# Designing a nanobody against ribosomal protein uL24

The target was large ribosomal subunit protein uL24 from the PVC group: MKMHVKRGDTVLVLSGADAGKTGKVLQVFPSQARAIVEGIRQVTRHLRKSQDYPKGAIIKKEAPLHVSKLKRQASAAKSVPPRPEKKAK

The starting nanobody, numbered sequentially rather than by an antibody scheme, was: QVQLVESGGGVVQAGGSLRLSCAASGSSFIIEDAAWYRQAPGNVRRLVAAIENVGDRTNYEDSVRGRFTISRDNAENTVSLQMNSLKPEDTAIYYCNVIAFLIREDKYDESWGQGTQVTVSS

All structures and binding changes described here were computed, not measured.

## Round 1: p.Arg104Glu

The predicted direction of change in binding for p.Arg104Glu was essentially none, so the starting design remained the baseline. In CDR3, Arg104 had formed a salt bridge with target Asp52, whereas glutamate only grazed target Tyr53. That bridge was apparently dispensable.

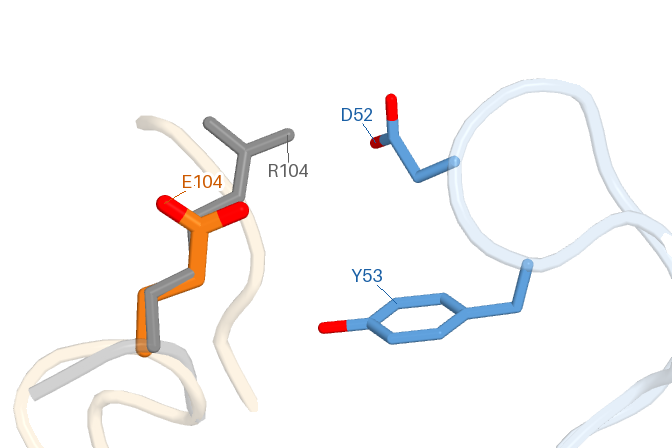
p.Arg104Glu near target Asp52 and Tyr53, with the old side chain gray, the new one orange and target residues blue. Only one of the repeated predictions is pictured each time, with dashes for its possible hydrogen bonds; only those that persist from model to model count as bonds in the text.

## Round 2: p.Ser28Asn/p.Asn97Asp/p.Ile99Thr

These replacements greatly reduced predicted affinity and were discarded. In the baseline, Ser28 of CDR1 hydrogen-bonded to target Asp52, while in CDR3 Asn97 hydrogen-bonded to target Gln32 and Ile99 rested against target Phe29 and Gln32. The variant could not be docked reliably, and no single replacement could be blamed.

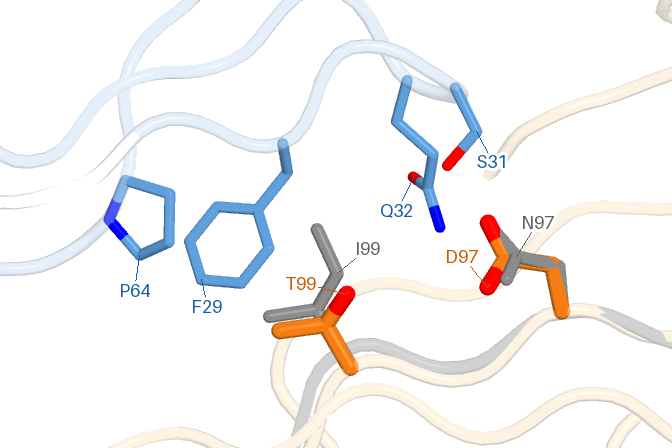
p.Ile99Thr and p.Asn97Asp, overlaid on the baseline pose near target Phe29, Ser31 and Gln32.

## Round 3: p.Glu32Asp/p.Arg104Glu/p.Lys107Ile

This combination made the nanobody bind better in the model and became the baseline. The shorter Asp32 in CDR1 preserved the salt bridge to target Arg45 and the packing against Pro64. In CDR3, Glu104 hydrogen-bonded to target Tyr53, and Ile107 lay against target Gln27, where lysine had made no lasting contact. Since p.Arg104Glu alone had been neutral, the gain probably required at least one of the other replacements.

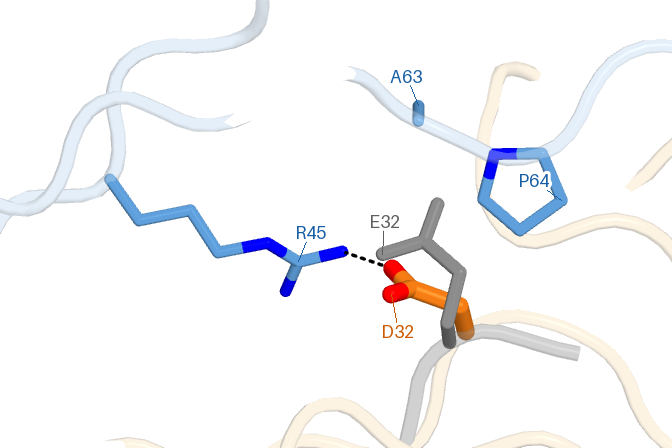
p.Glu32Asp beside target Arg45, Ala63 and Pro64.

## Round 4: p.Ala34Trp

p.Ala34Trp was expected to weaken the complex severely and was dropped. Ala34 in CDR1 had only brushed target Gln32. Tryptophan found no stable contact, and neighboring binder Asp33 lost its packing against target Pro64, suggesting that the large ring disturbed the loop.

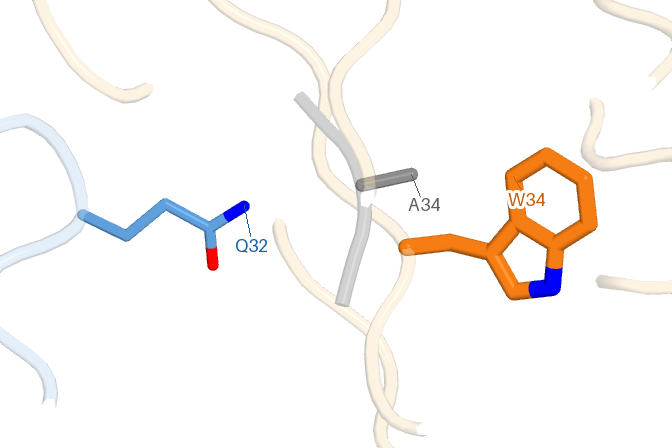
p.Ala34Trp near target Gln32.

## Round 5: p.Ile103Val/p.Asp106Glu/p.Glu110Leu

This CDR3 variant appeared in the model to bind less strongly than the baseline, which was retained. Val103 kept isoleucine's contacts with target Tyr53 and Ile59 and added Leu47. However, Glu106 lost aspartate's salt bridge to target Lys61, and Leu110, while still against target Phe29, could not hydrogen-bond to Ser31. These polar losses may have outweighed the packing gained here and elsewhere.

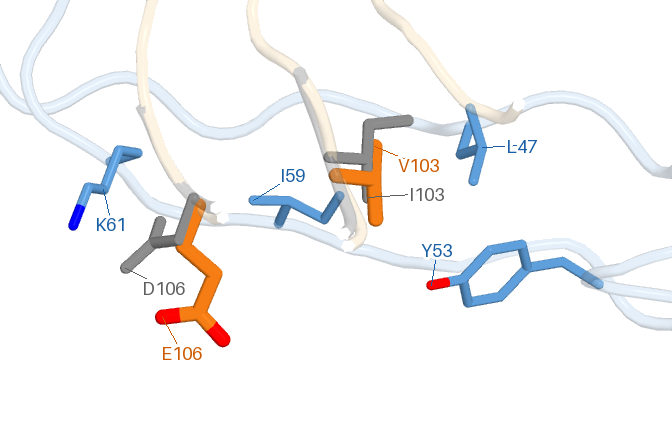
p.Ile103Val and p.Asp106Glu with target Leu47, Tyr53, Ile59 and Lys61.

## Round 6: p.Asp32Tyr

The result for p.Asp32Tyr was far poorer predicted binding, and it was rejected. No dependable pose emerged. Both glutamate and aspartate at this CDR1 position had paired with target Arg45 beside Pro64, and a bulky, uncharged ring probably could not fill that role.

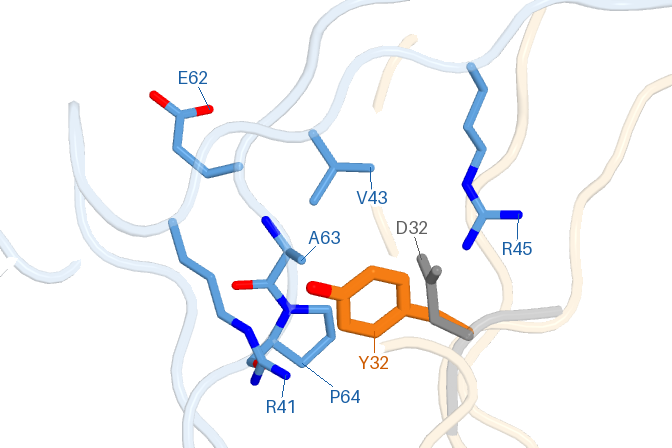
p.Asp32Tyr, overlaid on the baseline pose near target Arg45 and Pro64.

## Round 7: p.Ala35Pro/p.Ala50Pro/p.Glu110Tyr

Computed binding moved sharply downward with these replacements, which were set aside. Tyr110 kept glutamate's contacts with target Phe29 and Ser31, but Pro35 in CDR1 lost alanine's packing against target Gln32. Position 50 in CDR2 made no stable contact either way. The pose shifted, separating binder Ile30 from target Arg45, and binder Asp33 from target Arg34 and Pro64. The prolines, which constrain the backbone, may have distorted the binding face.

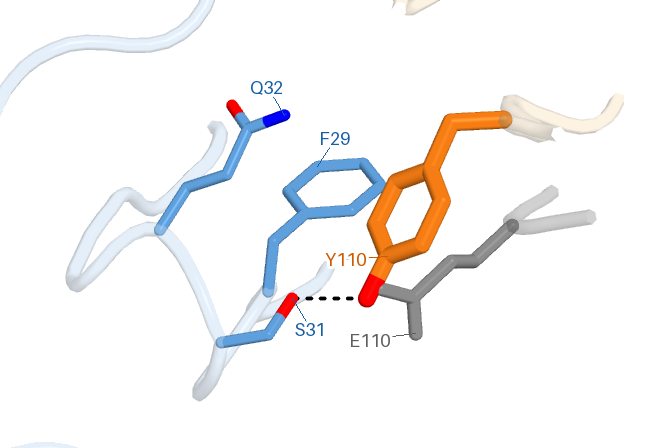
p.Glu110Tyr with target Phe29, Ser31 and Gln32.

## Round 8: p.Glu52Lys

p.Glu52Lys greatly reduced predicted affinity and was not kept. Glu52 in CDR2 had formed salt bridges with target Arg34 and Arg41. The variant had no convincing pose, plausibly because lysine turned attraction to both arginines into repulsion.

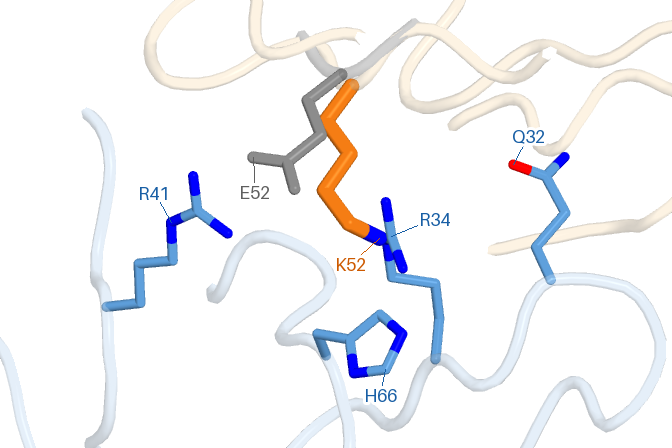
p.Glu52Lys, overlaid on the baseline pose near target Arg34 and Arg41.

## Round 9: p.Ile31Leu

p.Ile31Leu made the nanobody a better predicted binder and entered the baseline. Neither side chain at this CDR1 position touched the target consistently, although adjacent binder Ile30 gained packing against target Ile59. Any benefit was probably indirect, perhaps through loop shape.

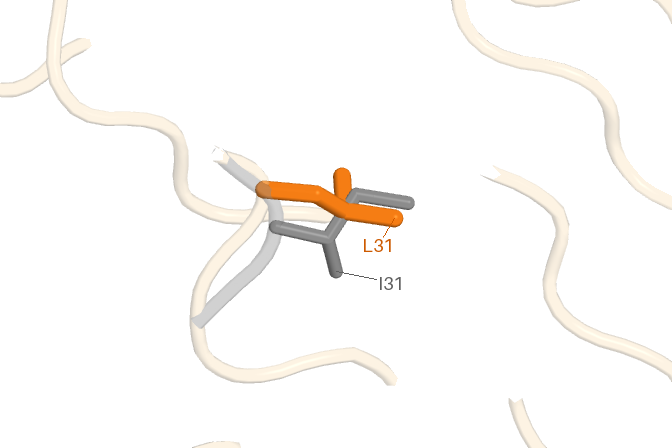
p.Ile31Leu, with no target residue close enough to draw.

## Round 10: p.Ile30Val/p.Asp33Asn/p.Glu52Gly

These replacements were expected to weaken the complex greatly and were abandoned. In CDR1, the smaller Val30 kept target Arg45 but lost Leu47 and Ile59. Asn33 hydrogen-bonded to target Gln32 and Arg34 but gave up the salt bridge to the latter, while Gly52 lost the bridges to target Arg34 and Arg41. New hydrogen bonds, including one from binder Tyr108 to target Arg45, apparently could not offset the lost charge pairing and packing.

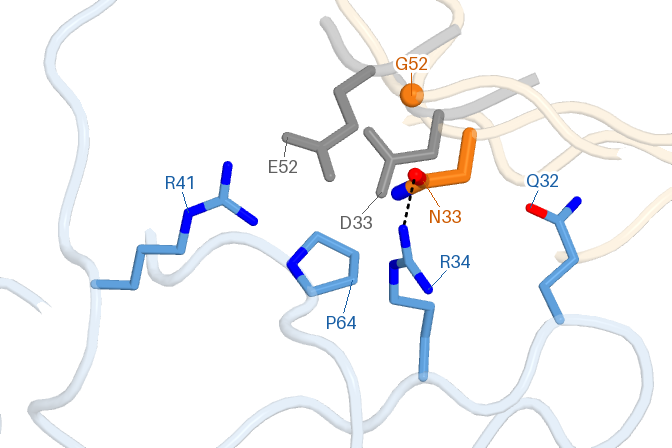
p.Asp33Asn and p.Glu52Gly with target Gln32, Arg34 and Arg41.

## Round 11: p.Val54Ile

The p.Val54Ile variant seemed, by prediction, to bind about as strongly as the baseline, so valine stayed. This CDR2 residue had skimmed target Arg41, Val43, Arg45 and Ala63. The larger isoleucine settled against Val43 without evident benefit.

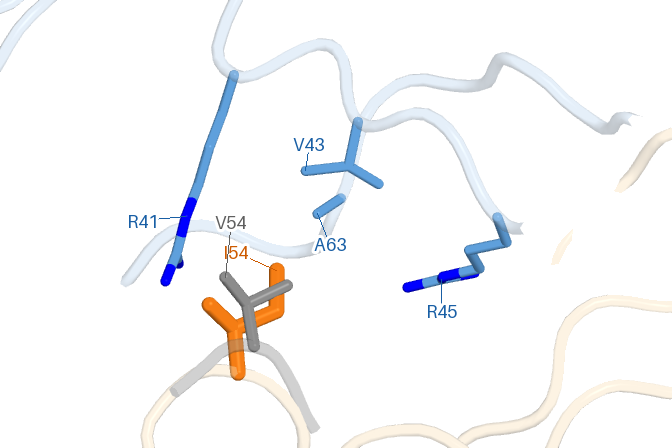
p.Val54Ile among target Arg41, Val43, Arg45 and Ala63.

## Round 12: p.Ile99Asn

p.Ile99Asn gave much poorer predicted binding and was discarded. Ile99 had nestled against target Phe29, Gln32 and Arg34, and the variant could not be placed with confidence. Like the earlier variant containing threonine here, it suggested a need for a nonpolar side chain against the phenylalanine ring.

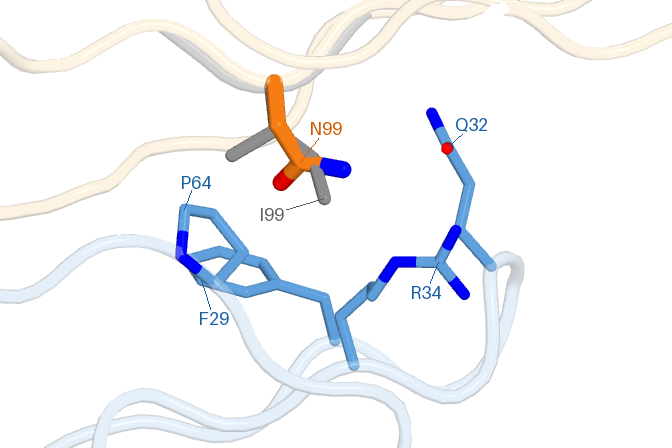
p.Ile99Asn, overlaid on the baseline pose near target Phe29, Gln32 and Arg34.

## Round 13: p.Asp109Trp

Predicted binding fell steeply with p.Asp109Trp, leaving the baseline in place. Asp109 in CDR3 had only grazed target Phe29, yet the variant yielded no reliable pose. So marginal a contact did not explain the loss, though tryptophan may have disrupted the loop.

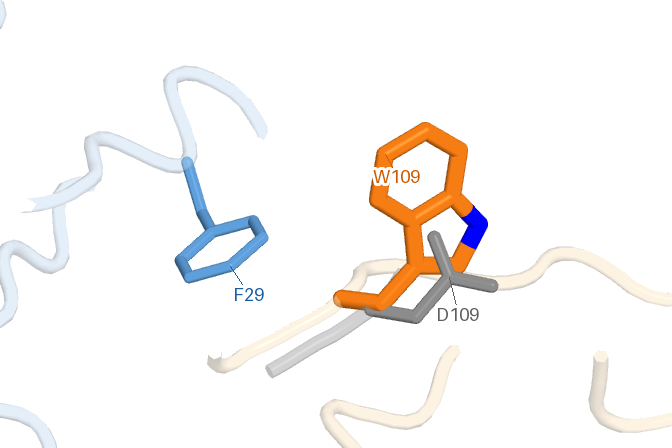
p.Asp109Trp, overlaid on the baseline pose near target Phe29.

## Round 14: p.Phe101Trp

p.Phe101Trp reduced predicted affinity and was not adopted. The larger CDR3 ring kept target Ile59 and Lys61 and also reached Arg45 and Leu47. Despite some further new packing, binder Ile30 lost target Ile59, binder Asn97 lost a backbone hydrogen bond to target Gln32, and binder Tyr108 lost packing against target Glu62. Tryptophan may have gained its contacts by displacing other binder residues.

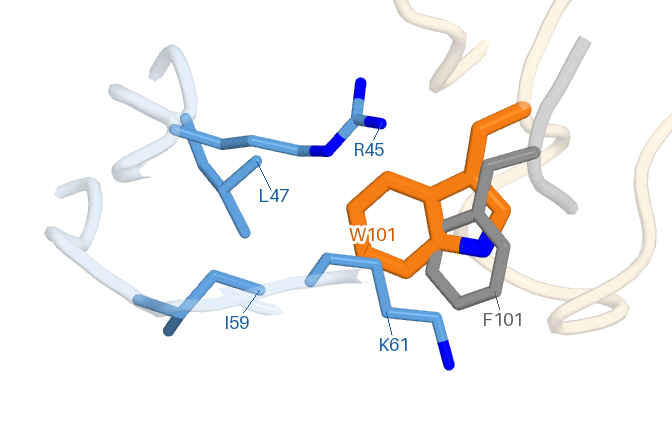
p.Phe101Trp with target Arg45, Leu47, Ile59 and Lys61.

## Round 15: p.Ser28Ala/p.Asp32Asn/p.Ile103Pro

This combination made the nanobody bind far worse in the model and was dropped. Ala28 gained packing against target Tyr53, and Pro103 kept that partner and added target Leu47. However, Asn32 offered target Arg45 a hydrogen bond instead of a salt bridge, and binder Glu104 approached the like-charged target Asp52. Poorer electrostatics was a plausible cause, although proline may also have strained CDR3.

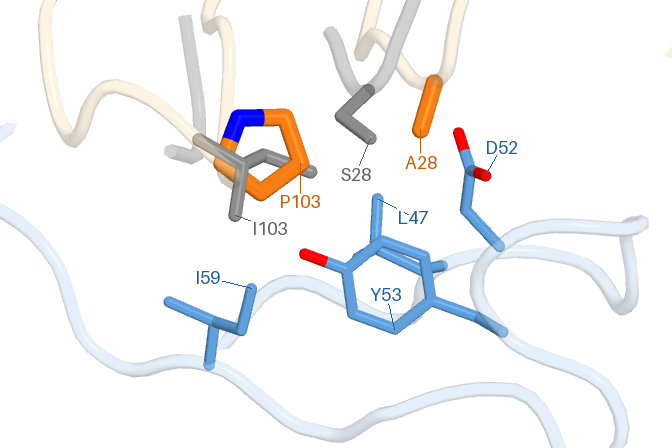
p.Ile103Pro and p.Ser28Ala with target Leu47, Asp52, Tyr53 and Ile59.

## Round 16: p.Tyr108Gln

p.Tyr108Gln was expected to weaken the complex severely and was rejected. Tyr108 in CDR3 had packed against target Phe29, Ile36, Lys61, Glu62 and Pro64, with backbone-mediated hydrogen bonds to Gln27 and Glu62. No trustworthy pose remained with glutamine, which probably could not replace the broad aromatic surface.

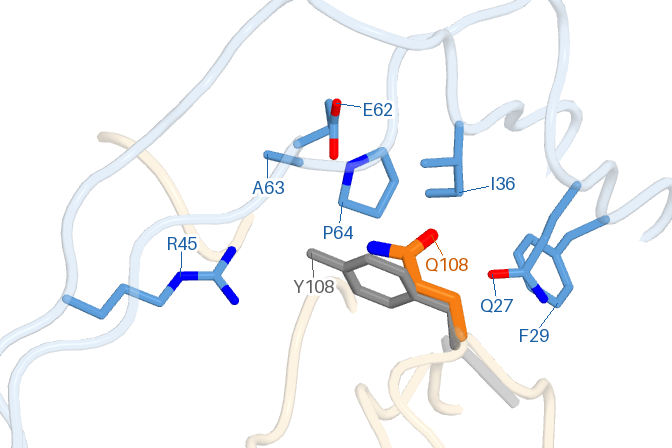
p.Tyr108Gln, overlaid on the baseline pose near target Phe29, Ile36, Glu62 and Pro64.

## Round 17: p.Asp106Glu

Alone, p.Asp106Glu appeared in the model to bind far less strongly than the baseline, so aspartate stayed. The salt bridge to target Lys61 vanished, as in round 5, and target Ile59 exchanged binder Phe101 for Ile103. The charge was unchanged, so the extra methylene probably mispositioned the carboxylate.

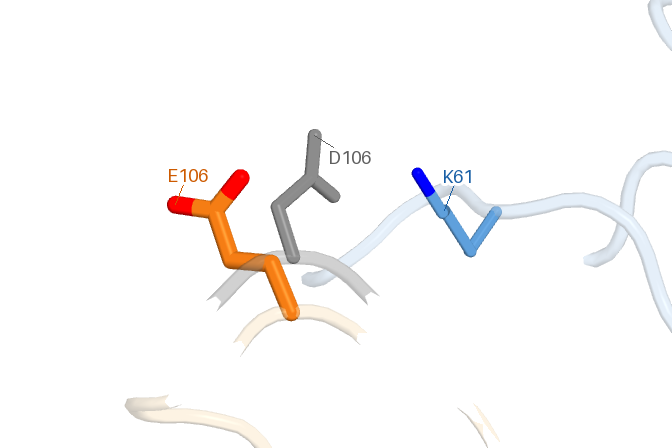
p.Asp106Glu near target Lys61.

## Round 18: p.Ala100Val

p.Ala100Val improved predicted binding and joined the baseline. Neither residue at this CDR3 position made a lasting target contact, and binder Ile30 even lost its packing against target Ile59. The contacts did not explain the gain, though branched valine might have steadied the loop.

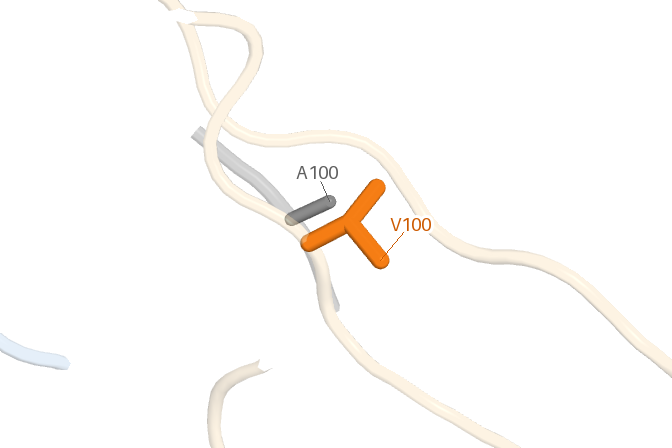
p.Ala100Val, with no target residue close enough to draw.

## Round 19: p.Glu105Ala

Computed binding moved in neither direction appreciably with p.Glu105Ala, and the baseline stood. Neither side chain at this CDR3 position engaged the target, consistent with its charge mattering little.

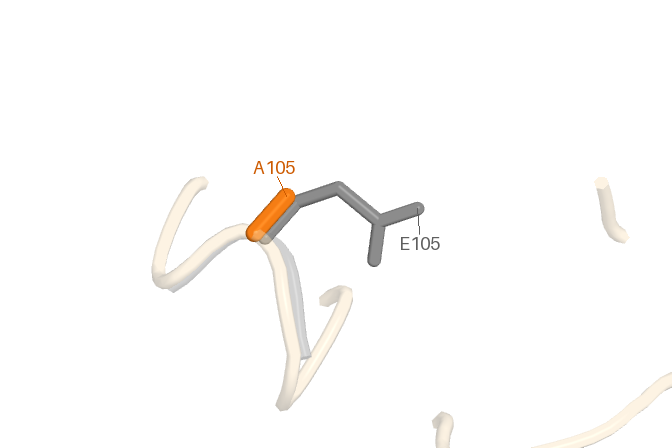
p.Glu105Ala, with no target residue close enough to draw.

## The resulting design and what the predictions favor

The best design, from round 18, carried p.Ile31Leu/p.Glu32Asp/p.Ala100Val/p.Arg104Glu/p.Lys107Ile. It had a confidently modelled interface and was predicted to bind far better than the starting nanobody.

Its sequence was: QVQLVESGGGVVQAGGSLRLSCAASGSSFILDDAAWYRQAPGNVRRLVAAIENVGDRTNYEDSVRGRFTISRDNAENTVSLQMNSLKPEDTAIYYCNVIVFLIEEDIYDESWGQGTQVTVSS

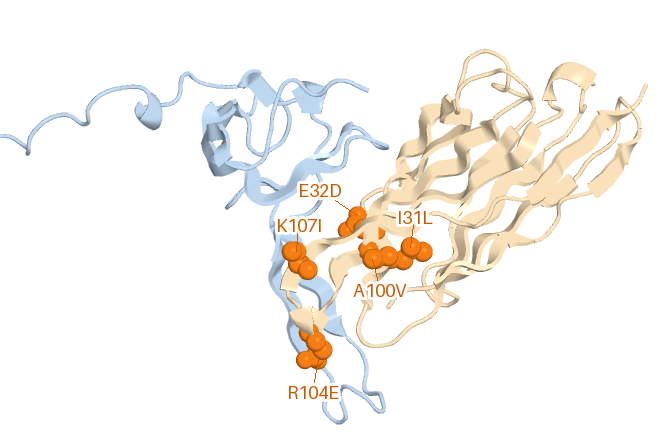
The final complex, with the target pale blue, the binder pale orange and side chains differing from the start as orange spheres.

The predictions favored acidic binder residues facing the target's basic ones: Asp32 for target Arg45, Glu52 for target Arg34 and Arg41, and Asp106 for target Lys61, where length mattered as well as charge. Binder Asp33 also paired with target Arg34, although it was never changed alone.

They also favored well-fitted nonpolar and aromatic surfaces. Binder Ile99 and Tyr108 both covered target Phe29, and Phe101 suited target Ile59 and Lys61 better than tryptophan did. Binder Ile107 added packing against target Gln27, while Leu31 and Val100 helped without steady target contact. Binder positions 54, 104 and 105 tolerated the replacements tried.

The changes to avoid, according to the predictions, were removing or reversing the salt-bridging acids, lengthening Asp106, putting polar side chains in place of Ile99 or Tyr108, and introducing tryptophan at binder position 34, 101 or 109. Proline-containing variants also fared badly, though proline was never tested alone.